# Nanobody mutations at a bacterial four-helix bundle

An aspartate on a helix of the target, a bacterial four-helix bundle protein, lay against the starting nanobody's CDR3 loop, contacting both its backbone and its side chains. All structures and outcomes here were computed, so every effect on binding is a prediction.

Target: MQNNNSKEKIELKRRAYIYALDIINFIDSLDRKDFSIEIISKQLLRSATSIGANIIEAQAGSTKKDFTNFFSYALKSANESKFWLGLLRDSHKADGNKANQLLQETKELSNILGSSILTLKGKRKF

Starting nanobody: QVQLQESGGGLVQAGGSLRLSCAASEHTSSINIGGWFRQAPGKEREFVAAIRKLDGGTYYADSVKGRFTISRDNAKRTQYLQMSSLKPEDTAVYYCAARPLRIMSRNPEDYDYWGQGTQVTVSS

Predicted complex (target, then binder):
């Protein structure tokens, strides 16, 4: 029988990778001549791609403490990405429908990360 | 603009098989998921199946899992829904759909491009 934690880690990494590709396409669709778009999109790109990057770092055979720290960095990056996406949507500088779909996926990623961190810290059972 | 054209609908006996096809008018980077939805009389349009272009990942509604297979032929710009072990409750208008995001969605409002629909009728 496969370990549910191993399956969840593979699915989470793949999901974060797919999300990052859609973030790249979303940013590429924005008007880079707009000063606010230029600045906010750089921050969004950094924070959104950091979600997947930190999930990969957690899997590098580190201790439980290191694993938890990388997941915490990924969660922080997800929460930051929600803020940048919200600004682009609410300032009407991005397609609201696409921004909302990315926001929903960011929320789902952050929920998975938050639940995993609580489990790793012993506040929830496996 | 991408246009989708369904074909392959018709009348079939319960237990039978049918293959639906959906051809796209052009290749675009704006199509990353192809899907099938269906709508029976008096019901809301419901998700049936989807396939992601990037990795070939497939997704199915629980009601069709194991009986329907979605596939894609990139060279022909065509996606297929192979329906087997058909039941009268599969009777519906089937719609081909496509969306630009790679993130999966079962919500028809998240799909940007739609075909005209093709009737599938399964007689008991």
């Amino acid at each position: 029988m496969q370990n549910n934690n191993s399956k969840e880690k593979i699915e989470l990494k793949r999901r974060a990778y797919i999300y990052a590709l859609d973030i790249i396409n979303f940013i590429d669709s924005l008007d880079r001549k707009d000063f606010s778009i230029e600045i906010i999109s750089k921050q969004l790109l950094r924070s959104a791609t950091s979600i997947g990057a930190n999930i990969i770092e957690a899997q590098a055979g580190s201790t439980k403490k290191d694993f938890t720290n990388f997941f915490s960095y990924a969660l922080k990056s997800a929460n930051e990405s929600k803020f940048w996406l919200g600004l682009l949507r609410d300032s009407h500088k991005a397609d609201g429908n696409k921004a909302n779909q990315l926001l929903q996926e960011t929320k789902e990623l952050s929920n998975i990360l938050g639940s995993s961190i609580l489990t790793l810290k012993g506040k929830r059972k496996f | 603009q991408v246009q989708l054209q369904e074909s392959g609908g018709g009348l079939v006996q319960a237990g039978g098989s049918l293959r639906l096809s959906c051809a796209a008018s052009e290749h675009t980077s704006s199509i990353n998921i192809g899907g099938w939805f269906r709508q029976a009389p008096g019901k809301e349009r419901e998700f049936v199946a989807a396939i992601r272009k990037l990795d070939g990942g497939t997704y199915y509604a629980d009601s069709v899992k194991g009986r329907f297979t979605i596939s894609r032929d990139n060279a022909k710009r065509t996606q297929y829904l192979q329906m087997s072990s058909l039941k009268p409750e599969d009777t519906a208008v089937y719609y081909c759909a496509a969306r630009p995001l790679r993130i999966m969605s079962r919500n028809p409002e998240d799909y940007d491009y739609w075909g005209q629909g093709t009737q599938v009728t399964v007689s008991s």

Numbering is sequential along each chain, with no antibody scheme applied. The aspartate, target Asp22, contacted binder residues 101–103 in CDR3, while binder Arg99 and Asp110 met target Gln101. In CDR2, Arg52 rested on target Ile18 and Asp55 paired with target Arg14. Each trial mutated the running best and was compared with it. Mutations always refer to the binder.

## Trial 1: Arg99→Glu

Arg99→Glu was predicted to weaken binding sharply. The arginine had hydrogen-bonded to target Gln101, and the variant could not be placed reliably. A shorter, oppositely charged side chain may have been unable to preserve that bond.

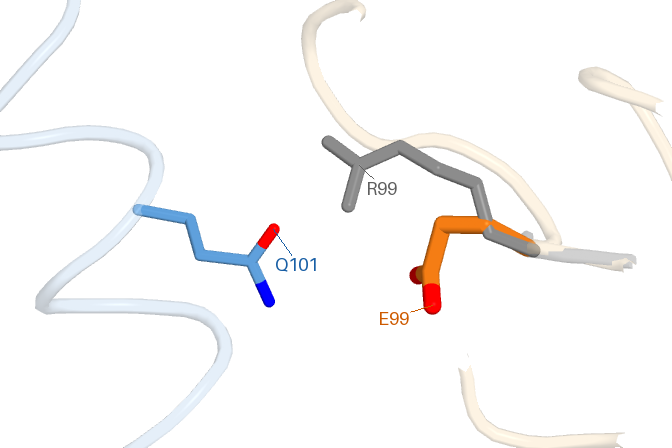
Arg99→Glu overlaid on the earlier pose near target Gln101, with the old side chain gray, the new one orange and target residues blue. In every panel, a dashed line is a polar contact in that particular model; some don't hold up in repeat predictions, and the text doesn't count them.

## Trial 2: Tyr59→Arg, Leu101→Phe, Asp110→Glu

Together, Tyr59→Arg, Leu101→Phe and Asp110→Glu were predicted to be tolerated, with no clear gain. Phe101 kept leucine's contacts with target Asp22 and Gln101 and added Phe26, Lys98 and Leu102. Glu110 still lay against target Gln101, and CDR2 position 59 made no lasting contact either way. Binder Asp112 gained a salt bridge to target Lys98. Despite the broader interface, the mutations were not kept.

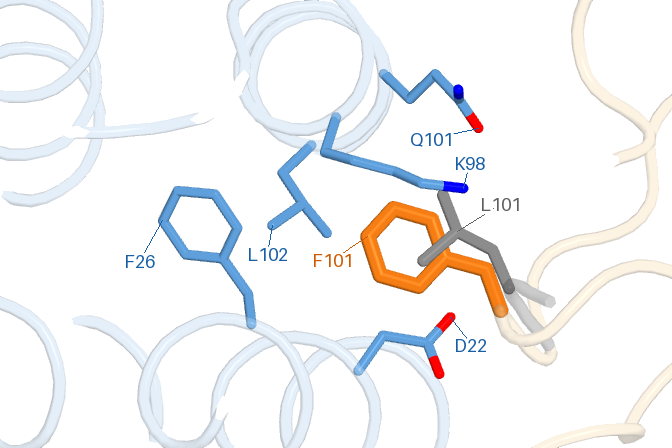
Leu101→Phe with target Asp22, Phe26, Lys98, Gln101 and Leu102.

## Trial 3: Arg102→Asn, Asp110→Ala

The variant with Arg102→Asn and Asp110→Ala came out far behind in the prediction. Arg102 had packed against target Leu21 and Asp22, holding the latter by a salt bridge and a backbone hydrogen bond, while Asp110 had touched target Gln101. Both replacements were smaller and uncharged, and no dependable pose remained to separate their effects.

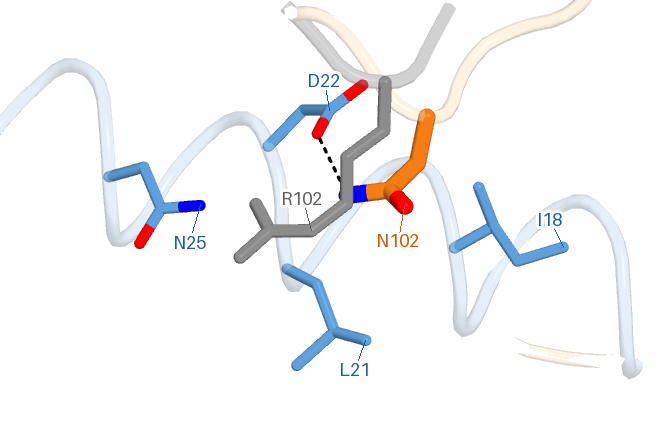
Arg102→Asn with target Ile18, Leu21, Asp22 and Asn25.

## Trial 4: Arg102→Tyr

Arg102→Tyr was expected to hurt badly. The model found no convincing placement, so the rigid phenolic ring may have fitted poorly where the flexible arginine had lain along target Leu21 and Asp22.

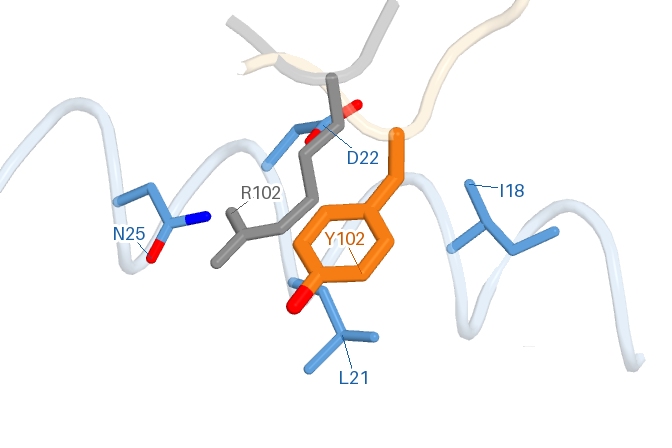
Arg102→Tyr with target Ile18, Leu21, Asp22 and Asn25.

## Trial 5: Pro100→Thr

Pro100→Thr was predicted to strengthen binding and was carried forward. This CDR3 proline had only grazed target Lys98, whereas threonine hydrogen-bonded to it, and binder Asp112 formed a salt bridge with the same lysine. The new hydrogen bond, or release from proline's backbone constraint, may have helped. The salt bridge had also appeared in trial 2 without a net benefit.

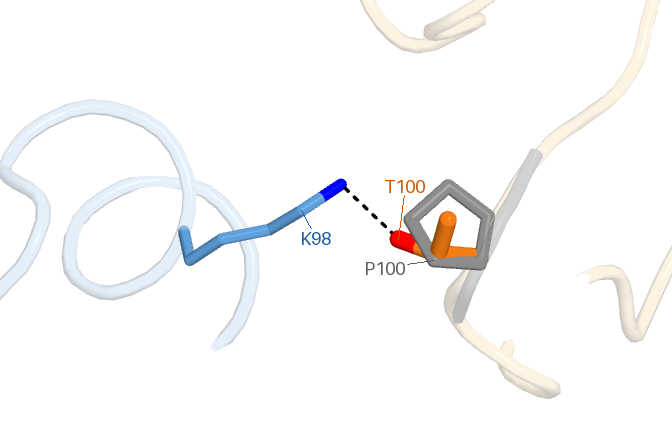
Pro100→Thr with target Lys98.

## Trial 6: Asp55→Phe, Leu101→Met

Combining Asp55→Phe with Leu101→Met was predicted to be very damaging, and the pose became uncertain. Leu101 had lain against target Asp22, Lys98 and Gln101, and methionine is similarly nonpolar. Phenylalanine, however, cannot replace Asp55's salt bridge to target Arg14, which made it the likelier cause.

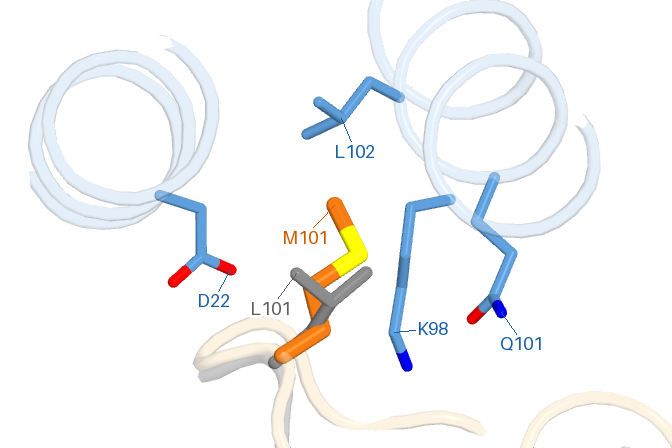
Leu101→Met overlaid on the earlier pose, with target Asp22, Lys98, Gln101 and Leu102.

## Trial 7: Thr100→Trp

Thr100→Trp came out behind in the prediction. The indole traded the hydrogen bond to target Lys98 for packing against Phe26, Lys98 and Leu102, and the nanobody shifted. Binder Arg52 and Tyr59 reached target Glu8, and binder Leu54 met target Leu21. Meanwhile, binder Arg99, Leu101 and Ile103 lost their contacts with target Gln101, Lys98 and Tyr19, respectively. The large ring apparently displaced the loop.

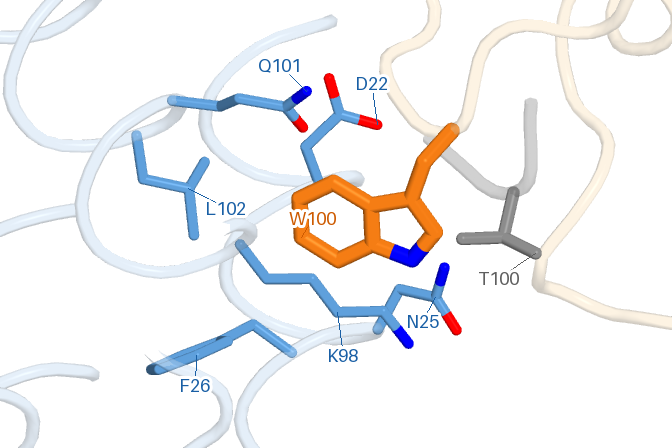
Thr100→Trp with target Asp22, Asn25, Phe26, Lys98, Gln101 and Leu102.

## Trial 8: Arg102→Asn

On its own, Arg102→Asn was predicted to diminish binding. Asparagine kept the backbone hydrogen bond to target Asp22 and replaced the salt bridge with a neutral hydrogen bond. It no longer packed against target Asp22 or Leu21, although binder Leu54 now reached the latter. A short polar side chain probably covered this partly nonpolar patch poorly.

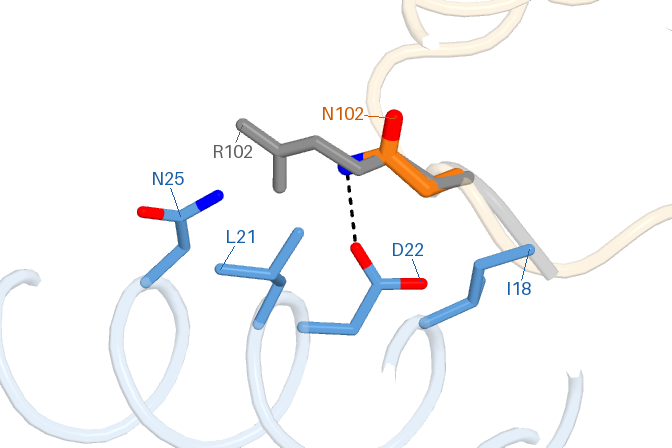
Arg102→Asn with target Ile18, Leu21, Asp22 and Asn25.

## Trial 9: Arg52→Leu, Ile103→Val

Arg52→Leu with Ile103→Val was predicted to weaken binding greatly. Arg52 had rested on target Ile18, and Ile103 on target Tyr19, Asp22 and Glu105. Both side chains became shorter and may have lost packing, but without a trustworthy pose the cause stayed open.

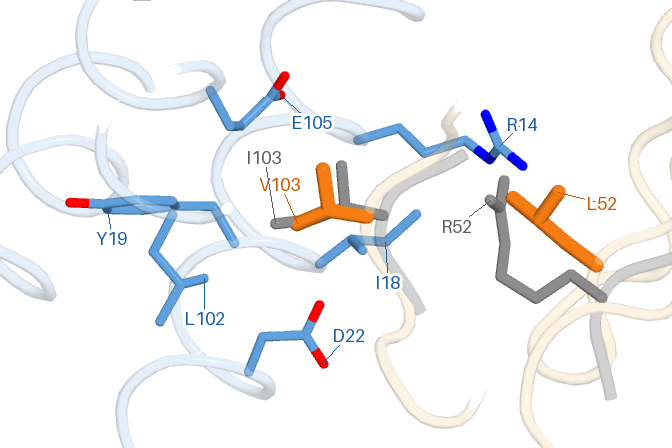
Ile103→Val and Arg52→Leu with target Arg14, Ile18, Tyr19, Asp22, Leu102 and Glu105.

## Trial 10: Asp55→Ser, Arg102→Gln

The prediction put Asp55→Ser with Arg102→Gln far behind, with no settled binding orientation. These neutral residues removed the charges that had paired with target Arg14 and Asp22, respectively, and either mutation could have contributed.

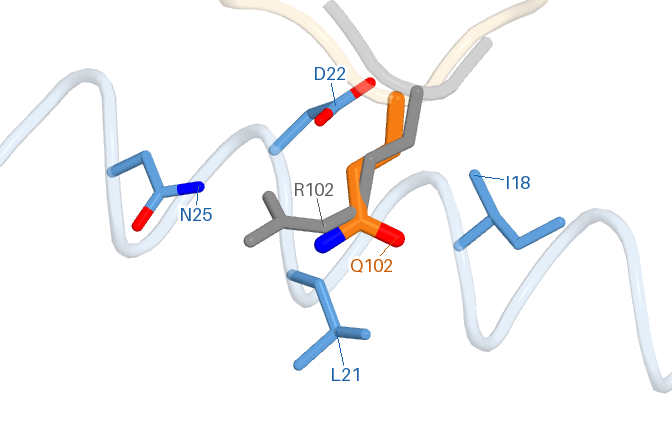
Arg102→Gln with target Ile18, Leu21, Asp22 and Asn25.

## Trial 11: Ile103→Thr

Ile103→Thr was expected to hurt severely. Threonine retained the backbone hydrogen bond to target Asp22 and the contact with Glu105, and even added a hydrogen bond to Asp22. It lost the packing against target Tyr19 and Asp22, suggesting that a polar bond could not substitute for nonpolar bulk here.

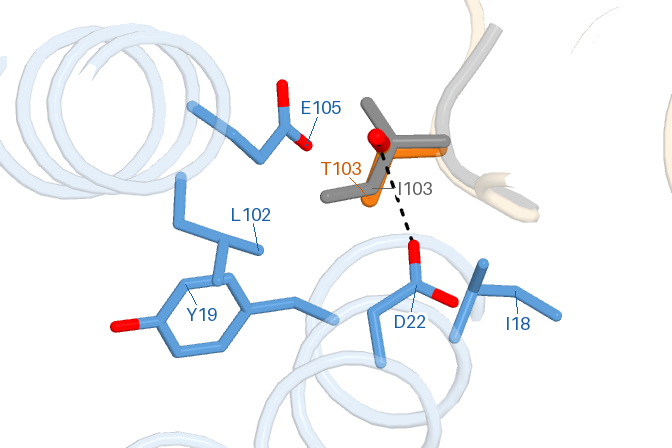
Ile103→Thr with target Ile18, Tyr19, Asp22, Leu102 and Glu105.

## Trial 12: Asp55→Asn, Ile103→Val

Asp55→Asn and Ile103→Val were jointly predicted to be highly damaging, leaving the nanobody's position unresolved. Although conservative in shape, they removed the charge facing target Arg14 and trimmed the side chain beside target Tyr19 and Glu105. Their separate costs were unknown.

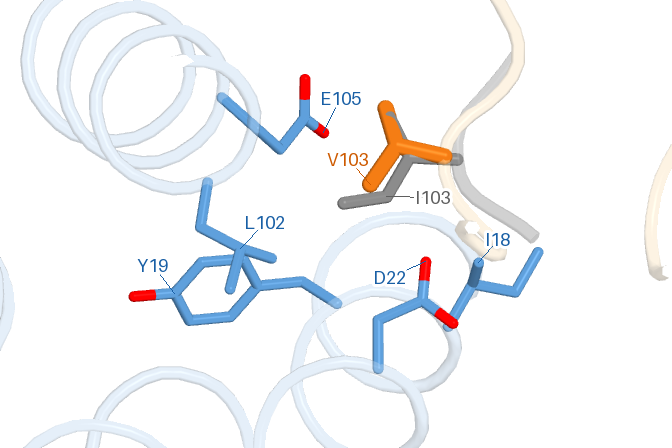
Ile103→Val overlaid on the earlier pose, with target Ile18, Tyr19, Asp22, Leu102 and Glu105.

## Trial 13: Ile103→Phe, Asn107→Lys

Ile103→Phe with Asn107→Lys was predicted to boost binding, and both joined the running best. Phe103 kept the backbone hydrogen bond to target Asp22 and the contact with Glu105, but exchanged packing on Tyr19 and Asp22 for Gln101 and Leu102. CDR3 position 107 had no consistent target contact before or after. The ring's nonpolar bulk was therefore a plausible explanation, though it was not tested alone.

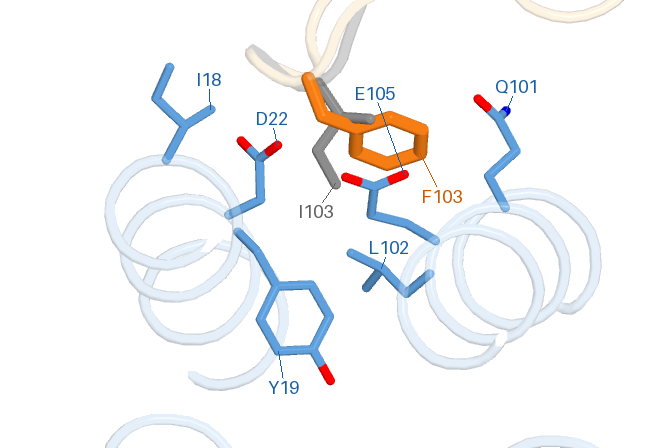
Ile103→Phe with target Ile18, Tyr19, Asp22, Gln101, Leu102 and Glu105.

## Trial 14: Leu101→Met

Leu101→Met left predicted binding essentially unchanged and was not retained. Methionine preserved the contacts with target Asp22, Lys98 and Gln101 and extended to Leu102. This tolerance further implicated Asp55→Phe in trial 6, although the background differed.

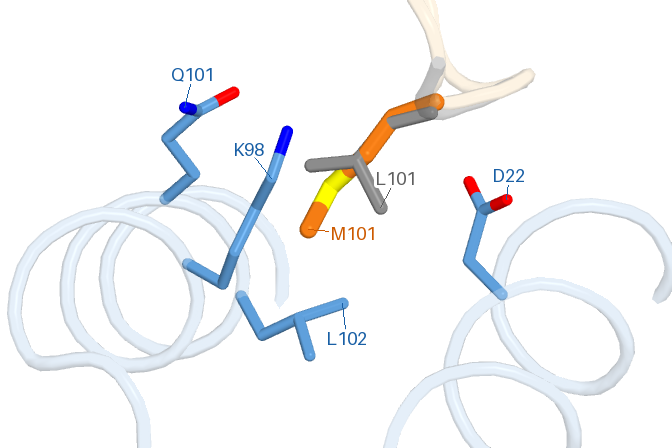
Leu101→Met with target Asp22, Lys98, Gln101 and Leu102.

## Trial 15: Leu54→Arg, Arg99→Lys, Asp110→Asn

Leu54→Arg, Arg99→Lys and Asp110→Asn together came out far behind in the prediction. Lys99 lost arginine's hydrogen bond and merely brushed target Gln101, while CDR2 position 54 remained marginal beside target Leu21. Asn110 stayed against target Gln101 and hydrogen-bonded to Gln104.

The pose shifted, bringing binder Leu101 to target Leu102 and binder Asp112 to target Gln101, but separating binder Arg52 from target Ile18 and binder Arg102 from target Leu21. The lost contacts apparently outweighed the new ones, though no single mutation could be blamed.

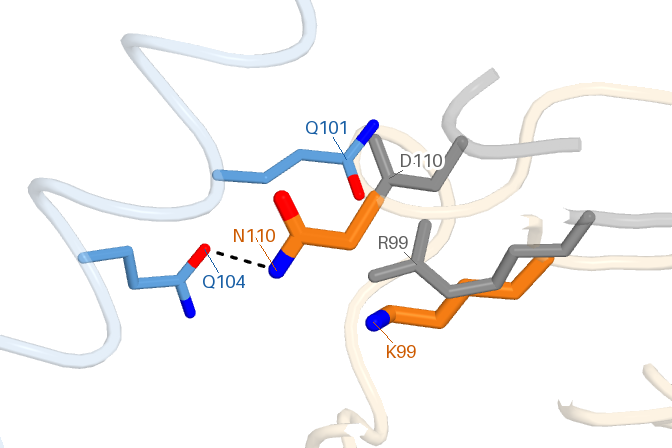
Asp110→Asn and Arg99→Lys with target Gln101 and Gln104.

## Trial 16: Leu101→Met, Arg102→Leu, Asp110→Phe

The combination of Leu101→Met, Arg102→Leu and Asp110→Phe was predicted to be advantageous and was kept. Met101 again reached target Leu102. Leu102 of the binder gave up arginine's salt bridge but preserved the packing against target Leu21 and Asp22 and the backbone hydrogen bond. Phe110 extended its position's contact from target Gln101 to Gln104. Binder Thr100 and Asp112 lost their bonds to target Lys98.

Added nonpolar packing may have outweighed the polar losses. Since methionine alone had been neutral, the gain probably involved position 102, position 110 or both.

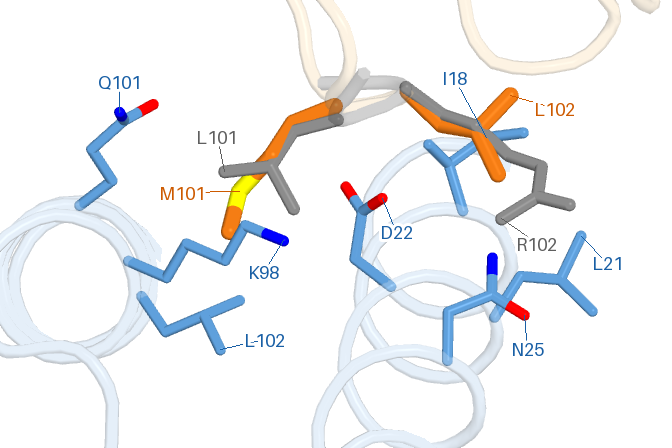
Arg102→Leu and Leu101→Met with target Ile18, Leu21, Asp22, Asn25, Lys98, Gln101 and Leu102.

## The final design

Trial 16 gave the overall best design, which came out far ahead of the start in the prediction and had a confidently modelled interface. It carried Pro100→Thr, Leu101→Met, Arg102→Leu, Ile103→Phe, Asn107→Lys and Asp110→Phe.

Final nanobody: QVQLQESGGGLVQAGGSLRLSCAASEHTSSINIGGWFRQAPGKEREFVAAIRKLDGGTYYADSVKGRFTISRDNAKRTQYLQMSSLKPEDTAVYYCAARTMLFMSRKPEFYDYWGQGTQVTVSS

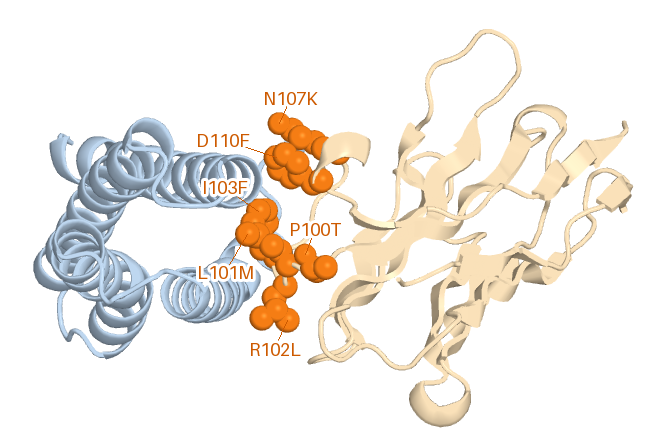
The final complex, with the target pale blue, the binder pale orange and side chains differing from the start as orange spheres.

## What the target wants from a binder

The predictions favored a CDR3 whose backbone at positions 102 and 103 hydrogen-bonds to target Asp22, surrounded by nonpolar side chains. Position 101 accepted leucine or methionine, and phenylalanine in combination. Position 102 suited arginine or leucine, both able to pack against target Leu21, so a salt bridge to Asp22 was dispensable in the final context. Position 103 favored substantial hydrophobic bulk. Phe110 covered target Gln101 and Gln104, and threonine was preferred at 100.

The predictions also favored keeping binder Arg99 for target Gln101 and binder Asp55 for target Arg14, although Asp55 was never mutated alone. Binder Arg52 stayed against target Ile18 despite the nearby like charge of Arg14. They argued against glutamate at 99, tryptophan at 100, tyrosine or asparagine at 102, and threonine at 103. Extra hydrogen bonds generally did not make up for lost packing.